The target is a bacterial tRNA-binding protein.

Target sequence: MISWDDFTKIDIRTGTVIAAEEFAGLKNPAIKLEIDFGVLGILKSSAQLTKLYQPADLVGKQIAAVVNFPPKQIKNFFSECLVLGVYGEDGAVTLLSVDKPVENGAKIG

Starting minibinder sequence: GLSDEELREDTRALIEYIRELVRRDPGVSRELIRELMVALQELIREIRSPELQAEMLAEATELRQEVARLVEEYEEERRRRHHHHHHH

In silico complex, binder last:
Amino acid sequence: MISWDDFTKIDIRTGTVIAAEEFAGLKNPAIKLEIDFGVLGILKSSAQLTKLYQPADLVGKQIAAVVNFPPKQIKNFFSECLVLGVYGEDGAVTLLSVDKPVENGAKIG
Amino acid sequence: GLSDEELREDTRALIEYIRELVRRDPGVSRELIRELMVALQELIREIRSPELQAEMLAEATELRQEVARLVEEYEEERRRRHHHHHHH
């Protein structure tokens, strides 16, 4: 069982994908993202989205991400946030998004 | 270009500049804050040592958390003052 304090330690924000490209050379295919989080700046992420998305599908999309994990190194790339999604069959991941447009960096709670 | 040591020094100086700017004036332009954060992140990404880059990214994360809190508290206080006036 978690407390309210536990939940509030996770900083979840909305952001807009402004760039996306394939992450070459990985065992599991991934896409590198640059995401605009408003006053928090532009953060990079790597996410296993290739089953349902091509990079061009992602540019302009609003997504949800956890922004307060320690950076994670993947080869020579640092992932700075965790983009949230729903796991489906065969490793397919459907992105979480907002129902209506919101400001970049808006807090999810 | 700059050495990793020089990049670390410049990164920490920029972190302190942004921290002080927002602490003194949390109502400062949100676009200015965003541009400063982008500049900070570009500087960190020039660091060649993975260990040092990770350290600076962690320091930047702490800055982002403080900046977000200060800006959100300012906006909440501003809205509370407007709401209070409209109640009267």

All structures and effects on binding described here are computed, not measured.

In trial 1, variant Q41→F/P50→K has a predicted target affinity similar to that of the baseline, which is the starting design. Binder Q41, in helix 2, hydrogen-bonds to the backbone of target L40 and I42, whereas phenylalanine cannot and instead rests against target L43. In helix 3, binder P50 only grazes target Q73 and F78; lysine lies against both and also reaches target N76, hydrogen-bonding to its backbone. Gains and losses may cancel, and neither replacement is kept.

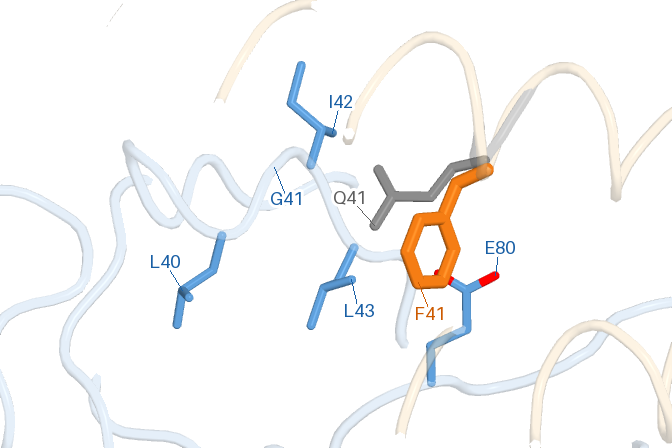
Binder Q41→F near target L40, I42 and L43, with the old side chain in gray, the new one in orange and target residues in blue. Throughout, dashed lines are the polar contacts of just the one model drawn; the text goes by what most predictions agree on, which may be fewer bonds.

In trial 2, predicted binding to the target, given Q53→N/A68→R/E72→Q, drops sharply. In the baseline, these helix 3 residues respectively touch target F78, skim target R13 and form a salt bridge with R13. The variant cannot be placed reliably, so its contacts are unknown. Removing a negative charge and adding a positive one beside R13 is plausibly unfavorable, although the shorter side chain at position 53 may also contribute. The baseline stays.

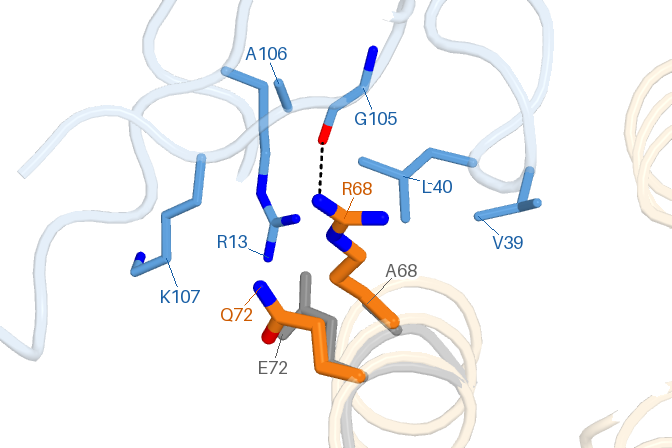
Binder A68→R and E72→Q, shown with target R13, V39, L40 and K107.

In trial 3, the computed outcome of V38→I/A58→R/E72→D against the baseline is positive for binding. Isoleucine at position 38, in helix 2, keeps the contact with target I42 and offers it more nonpolar surface. In helix 3, arginine at position 58 lies against target P71, which alanine hardly reaches, and the shorter aspartate at position 72 preserves the salt bridge with target R13. Any of these could account for the gain, and all three enter the new baseline.

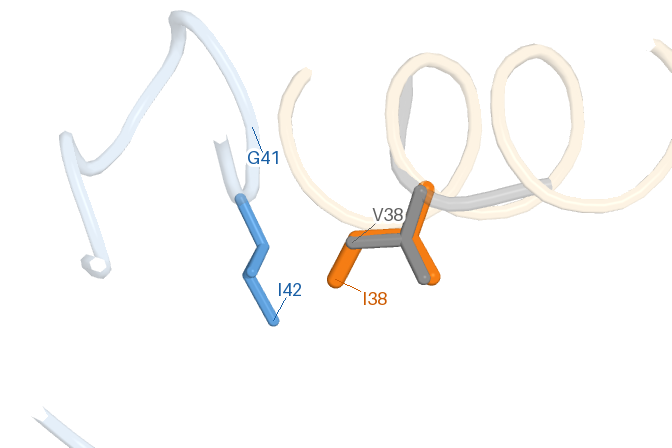
Binder V38→I beside target G41 and I42.

In trial 4, the predicted change in binding for R34→Q/A68→F is a large decrease. Binder R34, in helix 2, forms a salt bridge with target D36. Glutamine hydrogen-bonds to D36 and to the backbone of target G38, but supplies no complementary charge. Phenylalanine at position 68 presses against target R13, V39, L40 and G105, where alanine makes only glancing contact with the target. The lost charge pair, crowding by the ring, or both may be responsible. Neither replacement is retained.

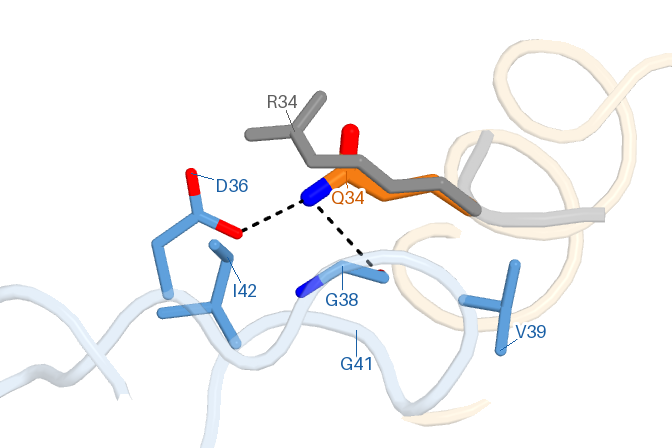
Binder R34→Q near target D36, G38 and V39.

In trial 5, variant Q41→W/D72→E has a much lower predicted affinity than the baseline. Tryptophan gives up the hydrogen bond from binder Q41 to the backbone of target I42 and lies against target L43 and E80. Glutamate at position 72 still pairs with target R13, as in the starting design. Since phenylalanine at position 41 is tolerated in trial 1, the larger ring is a more plausible liability than the lost hydrogen bond alone, but a cost from the longer acid cannot be excluded. The baseline is unchanged.

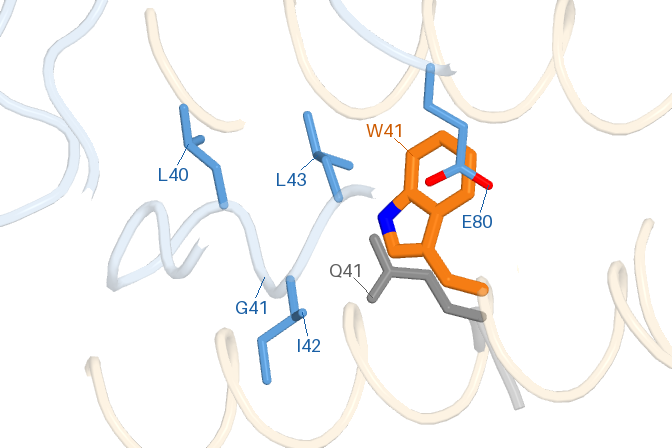
Binder Q41→W near target I42, L43 and E80.

In trial 6, modelled binding, given I33→D/I38→E, drops steeply. These helix 2 isoleucines cover target V39 and I42, respectively, and the variant has no dependable binding pose. Carboxylates are costly to bury against aliphatic side chains, which probably explains the result, though the two effects cannot be separated. Both isoleucines stay.

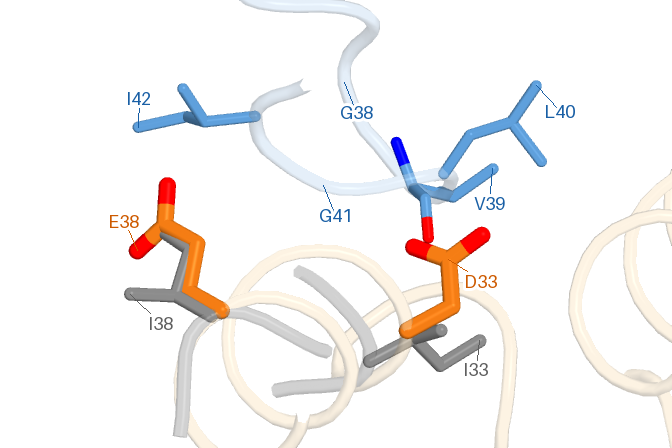
Binder I38→E and I33→D near target V39, L40 and I42, with the variant superimposed on the earlier design's pose.

In trial 7, R30→K/R45→Y is computed to favor binding relative to the baseline. Lysine at position 30 keeps the contact with target V39 and forms a salt bridge with target E103, which arginine makes in the starting design but not in the baseline. Further along helix 2, binder R45 holds its positive charge close to target K44. Tyrosine keeps that contact without the repulsion and hydrogen-bonds to target E80, as binder Q41 now does too. Better charge matching at either site may underlie the gain, and both replacements join the baseline.

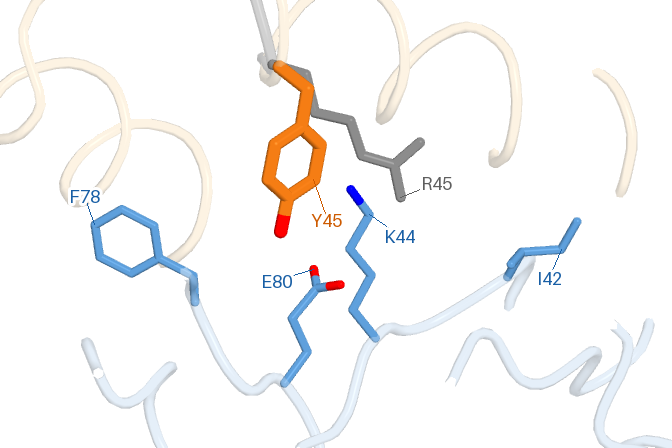
Binder R45→Y with target I42, K44, F78 and E80.

In trial 8, the expected change in binding for Q41→F/R64→V is a large decrease. In the baseline, binder Q41 hydrogen-bonds to target E80 and the I42 backbone, while binder R64 extends from helix 3 across target L40 and L43. The pose shifts in the variant, and neither new residue holds a stable contact with the target. Trial 1 points toward the short valine as the main problem, although Q41 now has the bond to E80 to lose as well. The variant is discarded.

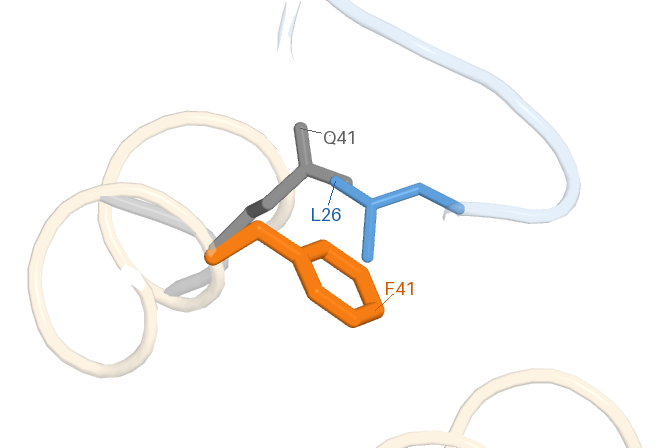
Binder Q41→F and target L26, with the old binder superimposed on the new pose.

In trial 9, variant M37→I/R58→K/D72→T has a lower predicted affinity than the baseline. Isoleucine at position 37, in helix 2, still meets target L40, though it is less flexible than methionine. Arginine and lysine at position 58 both only brush target P71 in this comparison. Threonine at position 72 loses the salt bridge with target R13, and binder Q41 loses its hydrogen bond to target E80. The missing charge pair is a likely contributor, but is not tested alone. None of the replacements is kept.

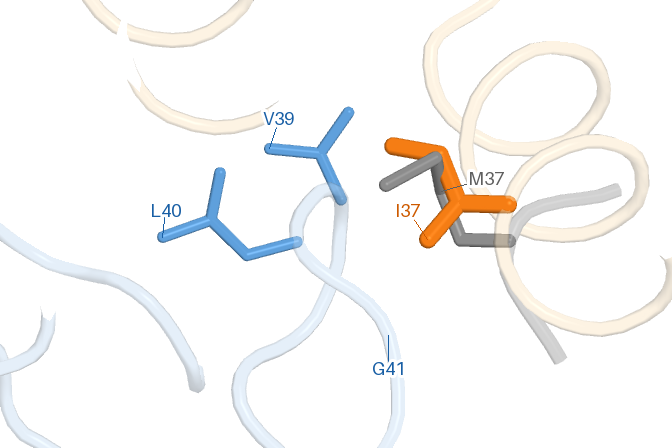
Binder M37→I beside target V39, L40 and G41.

In trial 10, predicted binding, given P50→L/A60→K, rises. Leucine at position 50 settles against target N76, replacing the faint contacts of proline with target Q73 and F78. Binder A60, in helix 3, has no consistent target partner, whereas lysine is long enough to form a salt bridge with target E80. Binder Q41 and Y45 both lose their hydrogen bonds to E80, so the new charge pair, the leucine contact or both appear to more than compensate. This variant becomes the baseline.

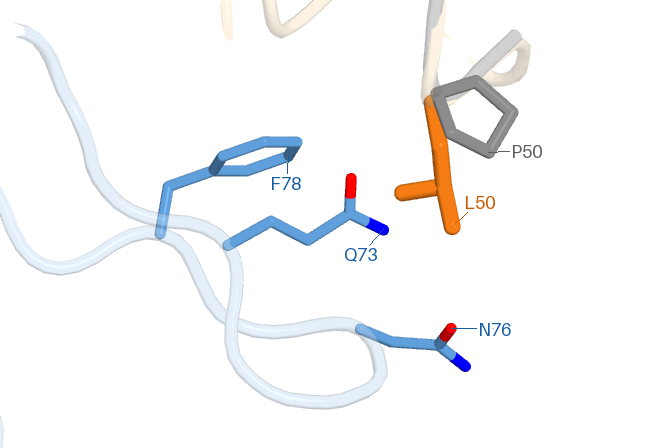
Binder P50→L near target Q73, N76 and F78.

In trial 11, the computed outcome of Q41→R/A54→E/Y74→H against the baseline is flat for binding. Arginine at position 41 keeps the hydrogen bond to the target I42 backbone and adds a salt bridge with target E34, but it also approaches the like charge of target K44, which may offset the attraction. In helix 3, glutamate at position 54 touches target F78 just as alanine does, and neither residue at position 74 engages the target steadily. The baseline is retained.

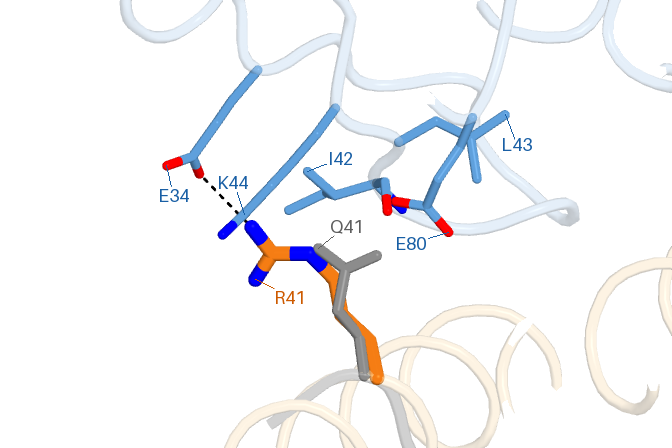
Binder Q41→R among target E34, I42, K44 and E80.

In trial 12, the predicted change in binding for I33→W/Y45→K is a large decrease. Tryptophan still contacts target V39, and lysine still contacts target K44, so the contacts alone do not explain the loss. The bulky ring may fit poorly where isoleucine sits, and lysine returns a positive charge to the neighborhood of K44. Neither replacement is carried forward.

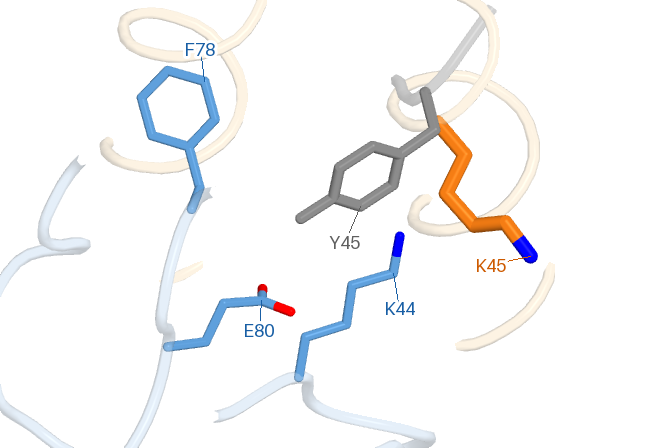
Binder Y45→K with target K44, F78 and E80.

In trial 13, variant E35→A/A54→E has about the same predicted affinity as the baseline. Position 35, in helix 2, has no lasting target contact with either side chain. Glutamate at position 54 again lies against target F78, which binder L50 now also reaches. The acid may be tolerated because its methylene groups can meet the ring while its charge stays exposed. The baseline does not change.

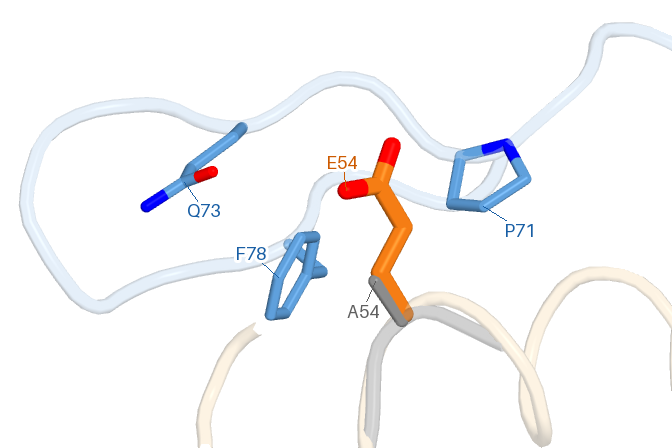
Binder A54→E near target P71, Q73 and F78.

In trial 14, modelled binding, given L57→I/D72→E, drops. Isoleucine keeps the contacts of binder L57 with target P71 and F78 and adds one with target E80, while glutamate keeps the salt bridge with target R13. The contacts offer no clear explanation. Isoleucine suits a helix less well than leucine, and the setback shared with trial 5 hints that aspartate fits position 72 better, but neither replacement is isolated. Both are dropped.

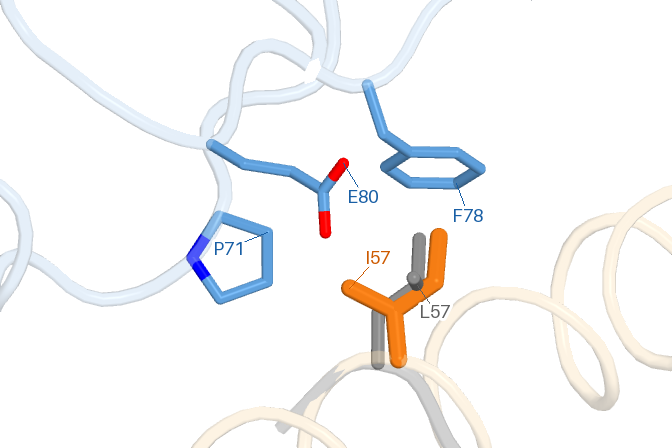
Binder L57→I beside target P71, F78 and E80.

In trial 15, I33→P/K60→R is computed to be strongly negative for binding relative to the baseline. Binder I33 contacts target V39 and binder K60 pairs with target E80, but no trustworthy pose emerges for the variant. Arginine preserves the positive charge, whereas proline removes a backbone hydrogen-bond donor within helix 2, making it the likelier cause. The baseline stands.

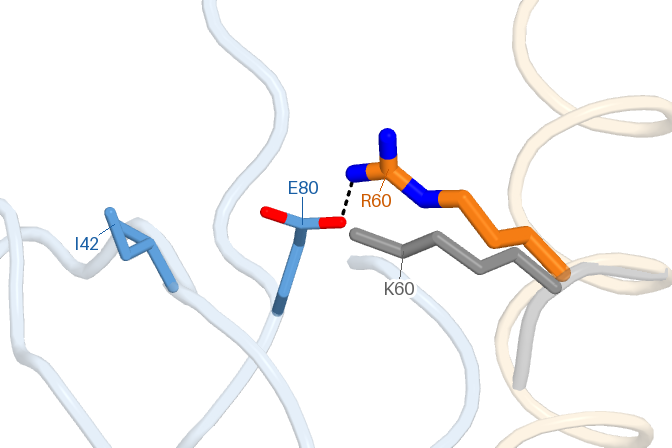
Binder K60→R with target I42 and E80.

In trial 16, the expected change in binding for A54→E/H87→F is essentially none. Glutamate at position 54 preserves the contact with target F78, and binder L50 again gains one with the same ring. Position 87, near the binder's C terminus, forms no persistent target contact as histidine or phenylalanine. Together with trials 11 and 13, this suggests that position 54 accepts glutamate without benefiting from it. Neither replacement is adopted.

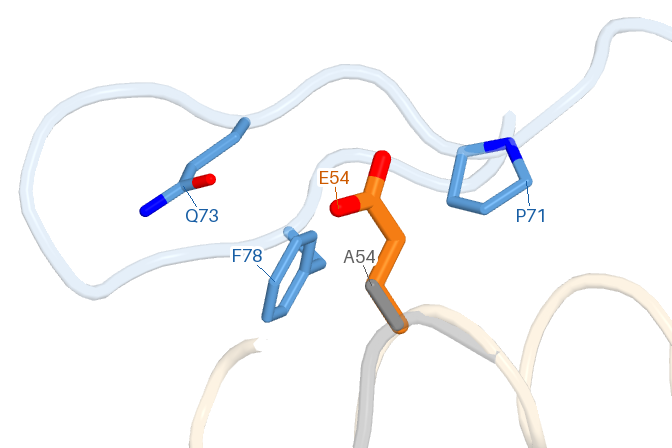
Binder A54→E alongside target P71, Q73 and F78.

In trial 17, variant L32→E/Q41→R has a predicted affinity close to that of the baseline. Position 32, in helix 2, stays out of steady contact with the target. As in trial 11, arginine at position 41 pairs with target E34 and bonds to the target I42 backbone while nearing target K44, and binder Y45 regains its hydrogen bond to target E80. Attraction and repulsion may again balance, and the baseline is kept.

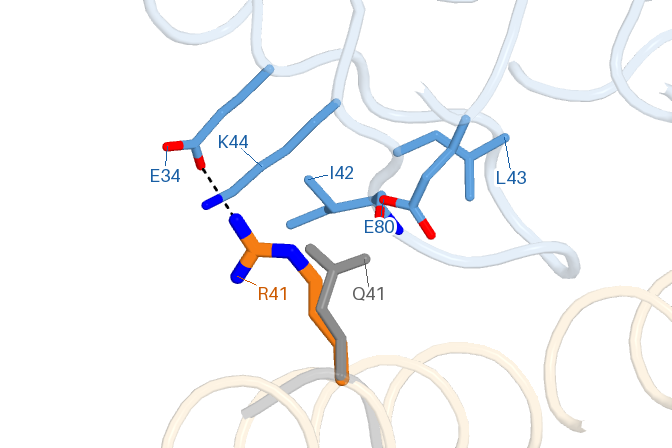
Binder Q41→R near target E34, I42, L43 and K44.

The best design is the trial 10 variant, which carries R30→K/V38→I/R45→Y/P50→L/A58→R/A60→K/E72→D. It has a confidently modelled interface and is predicted to bind far better than the starting design.

Final minibinder sequence: GLSDEELREDTRALIEYIRELVRRDPGVSKELIRELMIALQELIYEIRSLELQAEMLREKTELRQEVARLVDEYEEERRRRHHHHHHH

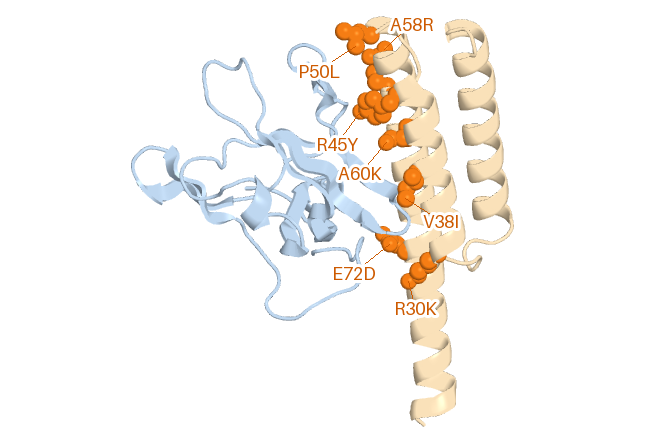
The final complex, with the target in pale blue, the binder in pale orange and side chains that differ from the start as orange spheres.

For this target, the predictions favor nonpolar contacts from helices 2 and 3, supported by matched charges, although replacements made in groups leave individual contributions uncertain. In helix 2, medium-sized hydrophobic side chains at binder I33, M37 and I38 cover target V39, L40 and I42. In helix 3, binder L50 meets target N76, binder Q53, A54, L57 and R58 cover target F78 and P71, and the long binder R64 spans target L40 and L43.

The favored charges are positive at binder positions 30, 34 and 60, facing target E103, D36 and E80, and negative at position 72, probably best as aspartate, facing target R13. Position 45 appears to suit an uncharged residue such as tyrosine beside target K44. Glutamine at position 41 bonds to the target backbone, and arginine offers no predicted advantage there. Position 54 accepts alanine or glutamate, and the replacements tried at positions 32, 35, 74 and 87 seem to matter little.

The predictions argue against variants with acids at binder positions 33 and 38, proline within helix 2, tryptophan at 33 or 41, lysine at 45, a short side chain at 64 or a bulky one at 68, and against giving up the salt bridges to target D36 and R13.